# Antibody substitutions against a putative phage metallopeptidase domain

The target is a putative phage metallopeptidase domain-containing protein from the Microgenomates group, possibly one domain of it.

Target sequence (residues cited without a prefix): MRWISAPDISRRVKHLAFHLPFPHLHPEQIFCFRSQGSKGRATARIWSLPAVWQQALNVSAGYCLEVITEKFDRLSLSDQEKVLIHELLHIPKTFSGALVPHRSRFAGRRTFRHYHDVVESLYQKLVVKSFT

Starting antibody Fv (heavy chain H: and light chain L:, each numbered sequentially): VH: EVQLQESGPSLVKPSQTLSLTCSVTGDSVTSDWWSWIRKFPGNKLEYMGYISSNGKTHYHPSLKSRISITRDTSKNQHYLQLSSVTTEDTATYYCANYRLQYWGEGTLVTVSA VL: DIVLTQSPATLSVTPGDSVSLSCRASQSVEDNFHWYQQKSHESPRLLIKYADFLVSGIPSRFSGSGSGTDFTLSINSVETEDFGMYFCQQTYLFTSTFGGGTKLEIK

Folding the sequences together gives this model.
Amino acid sequence: MRWISAPDISRRVKHLAFHLPFPHLHPEQIFCFRSQGSKGRATARIWSLPAVWQQALNVSAGYCLEVITEKFDRLSLSDQEKVLIHELLHIPKTFSGALVPHRSRFAGRRTFRHYHDVVESLYQKLVVKSFT
Amino acid sequence: EVQLQESGPSLVKPSQTLSLTCSVTGDSVTSDWWSWIRKFPGNKLEYMGYISSNGKTHYHPSLKSRISITRDTSKNQHYLQLSSVTTEDTATYYCANYRLQYWGEGTLVTVSA
Amino acid sequence: DIVLTQSPATLSVTPGDSVSLSCRASQSVEDNFHWYQQKSHESPRLLIKYADFLVSGIPSRFSGSGSGTDFTLSINSVETEDFGMYFCQQTYLFTSTFGGGTKLEIK
Repeated sequence: MRWISAPDISRRVKHLAFHLPFPHLHPEQIFCFRSQGSKGRATARIWSLPAVWQQALNVSAGYCLEVITEKFDRLSLSDQEKVLIHELLHIPKTFSGALVPHRSRFAGRRTFRHYHDVVESLYQKLVVKSFT
Repeated sequence: EVQLQESGPSLVKPSQTLSLTCSVTGDSVTSDWWSWIRKFPGNKLEYMGYISSNGKTHYHPSLKSRISITRDTSKNQHYLQLSSVTTEDTATYYCANYRLQYWGEGTLVTVSA
Repeated sequence: DIVLTQSPATLSVTPGDSVSLSCRASQSVEDNFHWYQQKSHESPRLLIKYADFLVSGIPSRFSGSGSGTDFTLSINSVETEDFGMYFCQQTYLFTSTFGGGTKLEIK
């Protein structure tokens, strides 16, 4: 497992934060990486920074956003953007270093449709702003 | 609409503590991170530091021994204290949000005997 | 310490001219770079975020470019309300510094 700094992903996160209704995001505190050789099934991951570590290291809140190269790079550009939007939705309005799970009412079907619709709606706002 | 307003004394004597208040309206002080910036004579800007939404602070290294940024969530205010001031601390002081989208009007603080 | 050097210090122009303002960082700040305008007796106003993102409500005659160490703010056809001070800022990692400013003044 190796993490490589991903300035291209960082730029895309800044673009998303700038154009979407994410006033709480601080992209300078979202550190973006590509990984290779991941054993998980995820396409991307967002990593918390627990409050005790913030205190121990005397650092501000932040997050690491990881894209799994073998899976993420195979997606279309539009699906890549939707994956990034999905990961950013785990960041709470407080930008505390904690993560917000996507709450499920029912296993699988309802949860998948709900946040798929949220991500799709946000993506469509991005596309509209890009043509203006 | 988010609005910021600085308040505090305009004249401070050397060796005293400069104390300023930023009043925030249109948003909660816990909904953003908040910064202090100052502009010296000669148009030099210095980023002094910030306080995050969970109360953590980060300060310019040259000020770290003298600066304190705090907040009062019940009054929706955040504060700057700068101890042991000298005439070199004479500047216009601004409060702003972390991303520097919203700025207060600024307040001139003169440090003079 | 990341030092930002703005040039020129003063730029005298006639309304209608197109101008470019330069800011150079002492080390790479990637695209963590921003531009501000400050008119007399006003607070600074954010113009450009992350090198080239135009802030909502800023006229389209303003644009930004660059990455790494060399950044440019361009004003196409300067208007009378554009005269004033322009500052660059970097926010790379846990740091934040401003440039010394460029004064845009009427010729």

Nothing here was measured: all structures and effects on binding come from a structure prediction model.

## Mutant 1

What happens with aspartate in place of H:Ser53 and lysine in place of L:Phe53?

Prediction: The modelled interaction gets much weaker, and the parent sequence stays. In the parent, H:Ser53 hydrogen-bonds to the Thr94 backbone, while L:Phe53, in CDR-L2, lies against Arg11, Lys14, His15 and Phe18 of a target helix. Lysine may be repelled by this basic patch, but the mutant has no reliable pose in which to check.

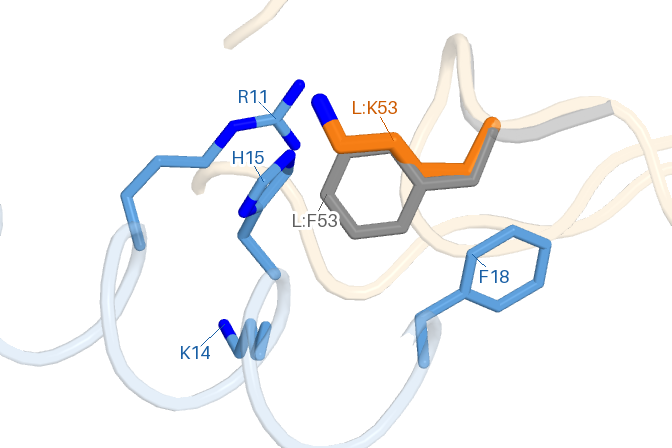
Lysine in place of L:Phe53, overlaid on the parent's pose beside Arg11, Lys14, His15 and Phe18, with the old side chain gray, the new one orange and target residues blue. Only one of the repeated predictions is pictured each time, with dashes for its possible hydrogen bonds; the text goes by what most predictions agree on, which may be fewer bonds.

## Mutant 2

How does the antibody fare with aspartate in place of H:Ser31 and isoleucine in place of L:Phe53?

Prediction: The modelled interaction weakens, so neither is kept. H:Asp31, in CDR-H1, forms a salt bridge with Lys93, which serine only grazed. L:Ile53 keeps His15 and Phe18 and reaches His19, but loses Arg11 and Lys14, and L:Asp31 stops packing on Lys14. Poorer coverage of the helix probably outweighs the new charge pair.

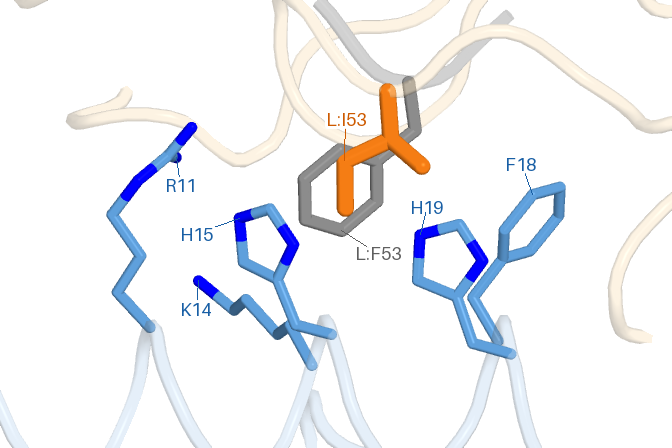
Isoleucine in place of L:Phe53, with Arg11, Lys14, His15, Phe18 and His19.

## Mutant 3

What follows from asparagine in place of H:Asp32 and serine in place of L:Thr91?

Prediction: The modelled interaction gets stronger, and this becomes the parent sequence. L:Ser91, in CDR-L3, retains threonine's hydrogen bond and packing with Glu28, so the methyl group seems dispensable. H:Asn32 brushes Pro23 where aspartate brushed His26. H:Arg99 gains a hydrogen bond to the Phe22 backbone, but it also did so in mutant 2, so the contacts do not fully explain the gain.

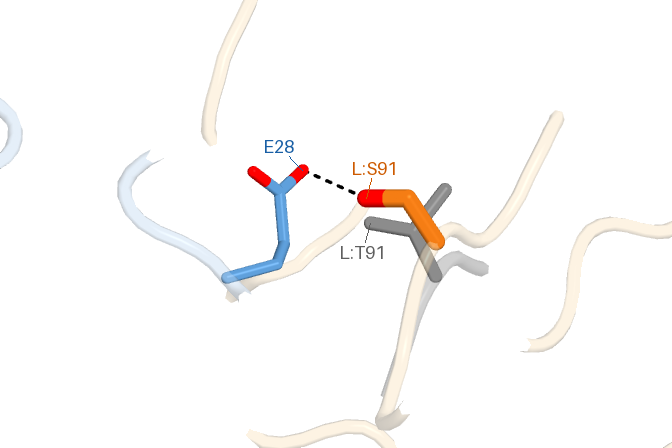
Serine in place of L:Thr91, with Glu28.

## Mutant 4

What is the effect of tryptophan in place of both L:Tyr50 and L:Phe53?

Prediction: A far weaker modelled interaction results, and the parent stands. L:Tyr50 packs against Lys14, Pro27 and Glu28, hydrogen-bonds to Glu28, and bonds to Arg11 through its own backbone. Tryptophan adds Phe18 and keeps all of these except the Arg11 bond. L:Trp53 loses Arg11 and Lys14, and L:Asp31 no longer packs on Lys14. The two larger rings may be too bulky to sit together against the helix.

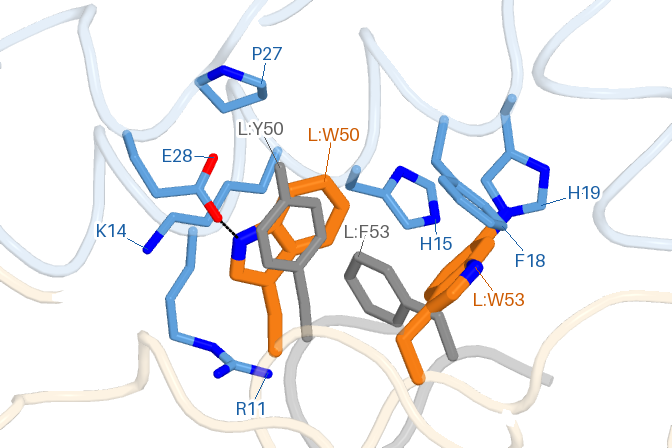
Tryptophan in place of L:Tyr50 and L:Phe53, with Arg11, Lys14, His15, Phe18, His19, Pro27 and Glu28.

## Mutant 5

What about arginine in place of L:Tyr50 and glutamate in place of L:Asp52?

Prediction: The modelled interaction becomes much weaker, and both are dropped. No dependable pose emerges. Glutamate preserves the charge that L:Asp52 uses in its salt bridge with Arg11, though on a longer side chain. Arginine removes the tyrosine ring and brings positive charge near Arg11 and Lys14, plausibly the greater disturbance.

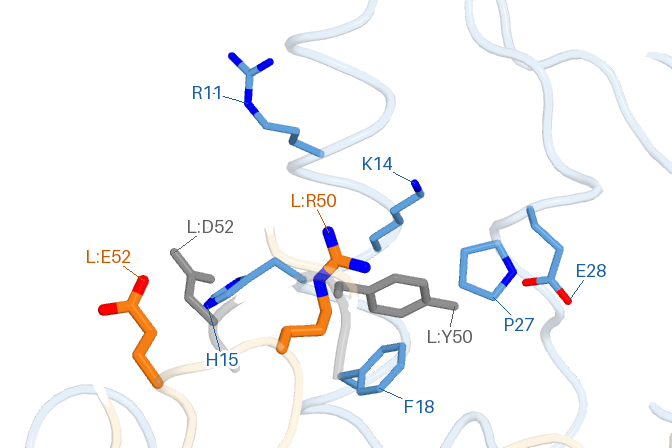
Arginine in place of L:Tyr50 and glutamate in place of L:Asp52, with Arg11, Lys14, His15, Phe18, Pro27 and Glu28.

## Mutant 6

What comes of leucine in place of H:Tyr50 and lysine in place of L:Tyr92?

Prediction: The modelled interaction strengthens, and both substitutions enter the parent sequence. Leucine, in CDR-H2, gives up tyrosine's hydrogen bond to Ser60, and neither residue at L:92 touches the target consistently. Elsewhere, H:Asn54 gains a hydrogen bond to Gln54, while L:Ser91 loses its packing on Glu28. The benefit may be indirect, and cannot be assigned to either substitution.

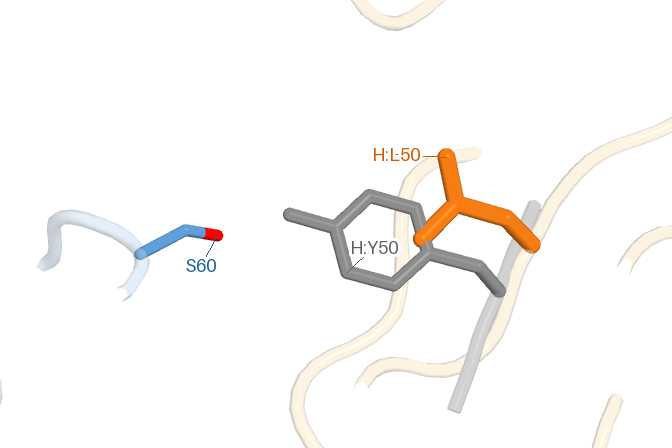
Leucine in place of H:Tyr50, with Ser60.

## Mutant 7

What do asparagine in place of H:Ser31 and threonine in place of L:Ser96 do?

Prediction: The modelled interaction is about the same, and the parent is retained. H:Asn31 packs on Lys93, where serine had only glancing contact with Lys93 and His24, but H:Trp33 loses its packing on Gln29. Position L:96 makes no lasting contact either way. These small shifts may cancel or simply matter little.

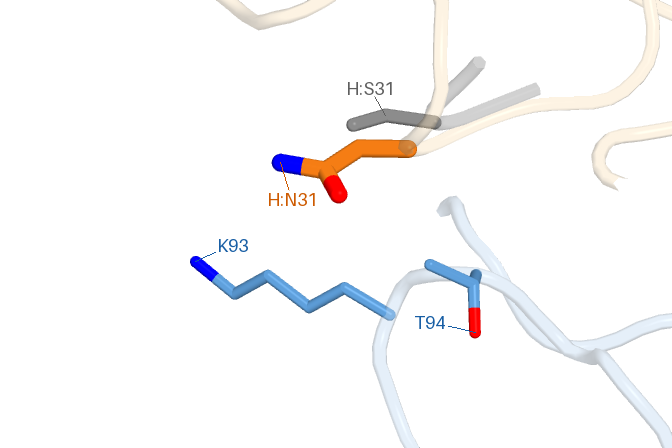
Asparagine in place of H:Ser31, with Lys93 and Thr94.

## Mutant 8

What happens with tyrosine in place of H:Ser31 and serine in place of H:Asn32?

Prediction: There is no appreciable change in the modelled interaction, so neither is adopted. The tyrosine ring rests on Lys93 and Thr94, while H:Ser32 loses asparagine's faint contact with Pro23. This edge of CDR-H1 appears to accept different side chains without gaining much from extra packing.

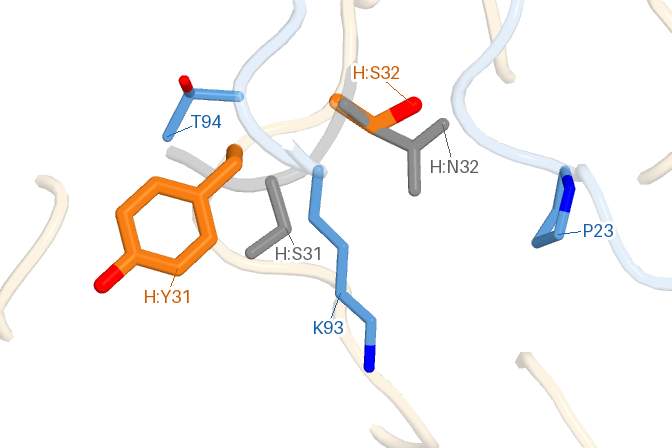
Tyrosine in place of H:Ser31 and serine in place of H:Asn32, with Pro23, Lys93 and Thr94.

## Mutant 9

How do alanine in place of L:Tyr50 and methionine in place of L:Phe53 fare?

Prediction: The modelled interaction gets weaker, and the parent stays. Alanine keeps the backbone hydrogen bond to Arg11 but loses tyrosine's contacts with Lys14, Pro27 and Glu28. Flexible methionine still covers Lys14, His15 and Phe18, though not Arg11, against which L:Asp31 now packs. Losing the ring that links the helix to the Pro27–Glu28 loop is a likely cost.

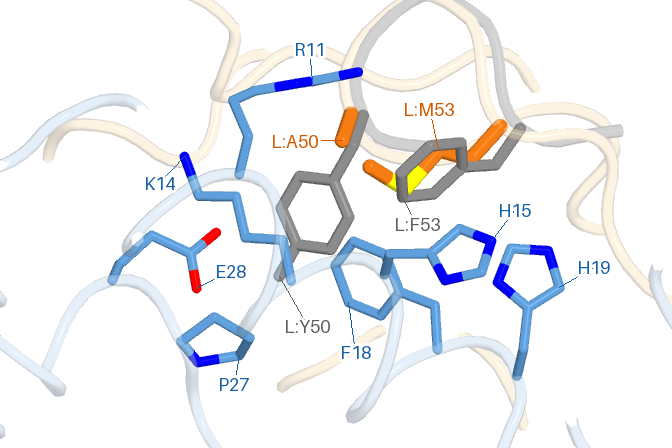
Methionine in place of L:Phe53 and alanine in place of L:Tyr50, with Arg11, Lys14, His15, Phe18, His19, Pro27 and Glu28.

## Mutant 10

What results from tyrosine in place of H:His58 and asparagine in place of L:Phe53?

Prediction: The modelled interaction weakens sharply, and neither is carried forward. H:Tyr58 keeps histidine's hydrogen bond to Ser60, adding packing and a bond to its backbone. Small, polar L:Asn53, however, touches only Phe18. L:Asp31 also stops packing on Lys14, and L:Tyr50 loses its backbone bond to Arg11. A loosened hold on the helix seems to outweigh any benefit at Ser60.

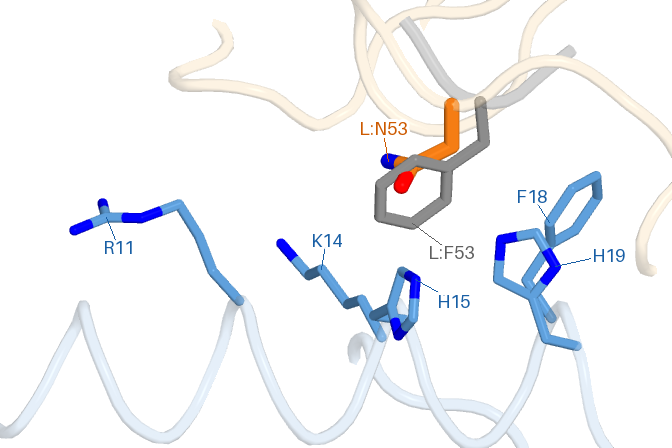
Asparagine in place of L:Phe53, with Arg11, Lys14, His15, Phe18 and His19.

## Mutant 11

What is the effect of asparagine in place of both L:Asp31 and L:Tyr50?

Prediction: The modelled interaction is far weaker, leaving the parent unchanged. L:Asp31, in CDR-L1, forms salt bridges with Arg11 and Lys14, which a neutral amide cannot do. Asparagine at L:50 also lacks tyrosine's broad packing surface. Both losses could matter, but the mutant's pose is too uncertain to interpret.

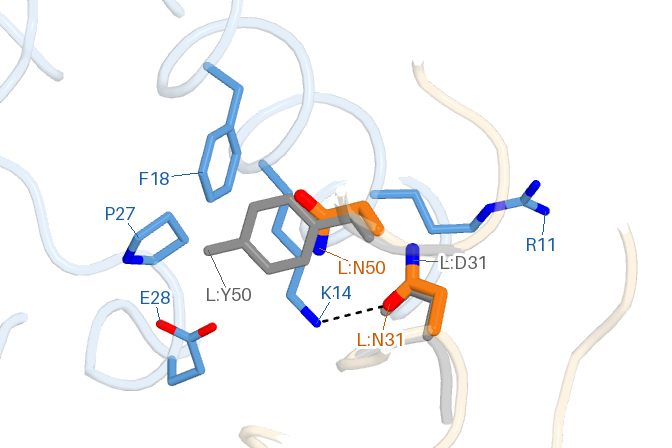
Asparagine in place of L:Tyr50 and L:Asp31, with Arg11, Lys14, Phe18, Pro27 and Glu28.

## Mutant 12

What about valine in place of L:Asp31 and aspartate in place of L:Asn32?

Prediction: A weaker modelled interaction follows, and the parent is kept. Valine loses the salt bridges and only skims Arg11 and Lys14. L:Asp32 turns asparagine's hydrogen bond with Lys14 into a salt bridge, but sits close to the like-charged Glu28. Both L:Tyr50 and L:Phe53 lose contacts with Arg11. Although H:Ser53 and H:Lys56 gain bonds to the Phe95 and Asn58 backbones, the negative charge seems better placed at L:31.

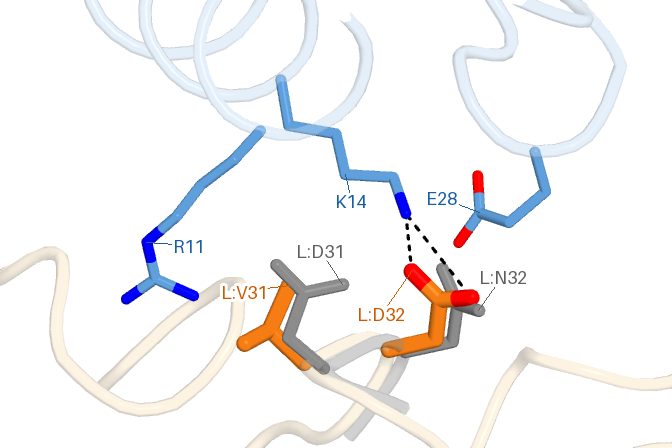
Aspartate in place of L:Asn32 and valine in place of L:Asp31, with Arg11, Lys14 and Glu28.

## Mutant 13

What follows from tyrosine in place of H:Lys56 and asparagine in place of L:Asp31?

Prediction: The modelled interaction gets much weaker, so both are discarded. H:Tyr56 trades lysine's contacts with Asn58 and Val59 for packing on Gln54 and Gln55 and a bond to the Gln55 backbone. H:Trp33 picks up Ala61, and H:Asn54 picks up Ser96. L:Asn31 has a hydrogen bond to Lys14 but no salt bridges, and Arg11 again loses contacts with L:Tyr50 and L:Phe53. This suggests that the aspartate helps seat its neighbors, though the heavy-chain substitution may share the cost.

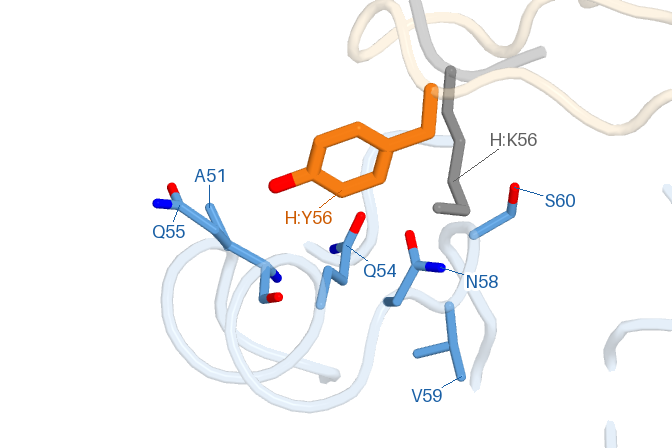
Tyrosine in place of H:Lys56, with Ala51, Gln54, Gln55, Asn58, Val59 and Ser60.

## Mutant 14

What comes of proline in place of L:Asp31 and glutamine in place of L:Tyr50?

Prediction: The modelled interaction is greatly weakened, and the parent remains. The mutant cannot be placed on the target with confidence. Proline removes the charge facing Arg11 and Lys14 and may distort CDR-L1, while glutamine probably cannot reproduce the ring's packing on Lys14, Pro27 and Glu28.

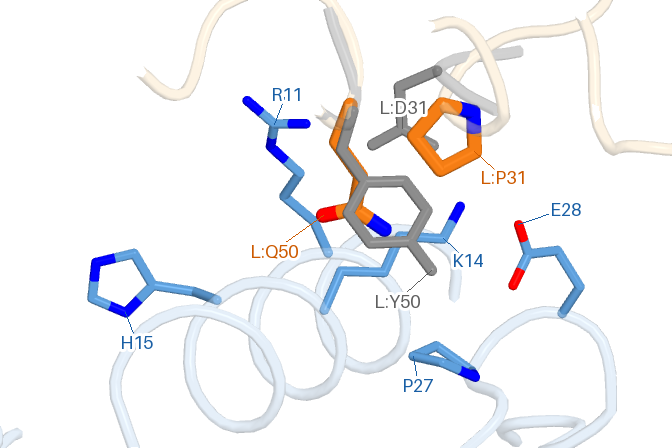
Glutamine in place of L:Tyr50 and proline in place of L:Asp31, overlaid on the parent's pose, with Arg11, Lys14, His15, Pro27 and Glu28.

## Mutant 15

What do asparagine in place of H:Ser53 and lysine in place of H:Arg99 do?

Prediction: The modelled interaction stays roughly level, and the parent is retained. H:Asn53 exchanges serine's packing and hydrogen bond at Thr94 for scattered light contacts. In CDR-H3, arginine bonds to the Phe22 and Leu25 backbones and packs on His26, whereas lysine bonds to the Pro23 and Leu25 backbones. Either basic side chain appears to suit this loop's carbonyls. New packing of H:Lys56 on Asn58 and L:Ser91 on Glu28 may offset the losses.

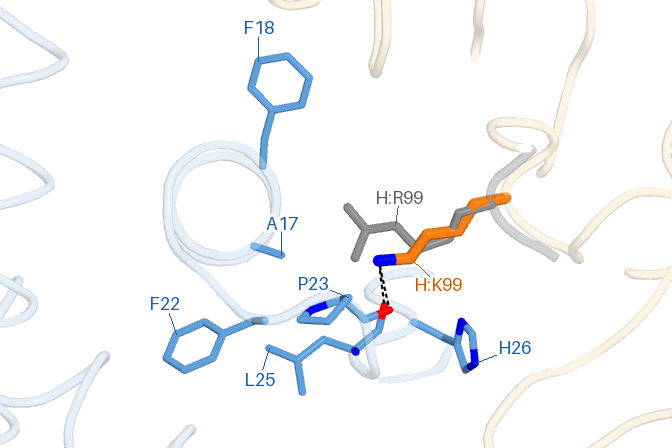
Lysine in place of H:Arg99, with Ala17, Phe18, Phe22, Pro23, Leu25 and His26.

## What does this target want from a binder?

The best design is mutant 6, whose modelled interaction is stronger than the starting antibody's and whose interface is confidently predicted. It carries H:Asn32, H:Leu50, L:Ser91 and L:Lys92.

Its sequence: VH: EVQLQESGPSLVKPSQTLSLTCSVTGDSVTSNWWSWIRKFPGNKLEYMGLISSNGKTHYHPSLKSRISITRDTSKNQHYLQLSSVTTEDTATYYCANYRLQYWGEGTLVTVSA VL: DIVLTQSPATLSVTPGDSVSLSCRASQSVEDNFHWYQQKSHESPRLLIKYADFLVSGIPSRFSGSGSGTDFTLSINSVETEDFGMYFCQQSKLFTSTFGGGTKLEIK

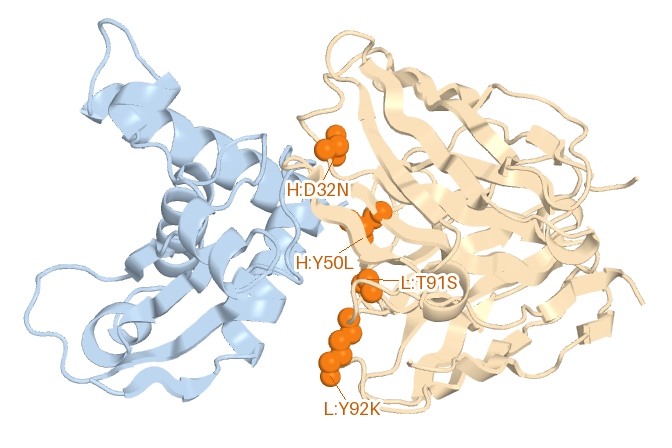
The whole final complex, with the target pale blue, the antibody pale orange and side chains that differ from the start as orange spheres.

The predictions favor preserving the light chain's hold on the helix from Arg11 to Phe18. That means aspartate at L:31 facing Arg11 and Lys14, tyrosine at L:50 spanning Lys14, Pro27 and Glu28, and phenylalanine at L:53 lying along the helix. Every mutant altering any of these has a weaker modelled interaction, though each carries two substitutions, so individual contributions are inferred. L:Asp52 adds a salt bridge to Arg11, and a small hydroxyl side chain at L:91 suits Glu28.

The heavy chain holds the neighboring loops, with aromatic H:Trp33 and H:Tyr98 against His26, a basic residue at H:99 against the backbone around Leu25, and polar CDR-H2 side chains at Gln54, Asn58, Ser60 and Thr94. There appears to be more freedom at H:31, H:32 and H:50.

The predictions argue against removing the charge at L:31 or moving it toward Glu28, bringing positive charge against the basic helix, and shrinking or enlarging the rings at L:50 and L:53. In these mutants, extra heavy-chain contacts never make up for a poorer fit to the helix.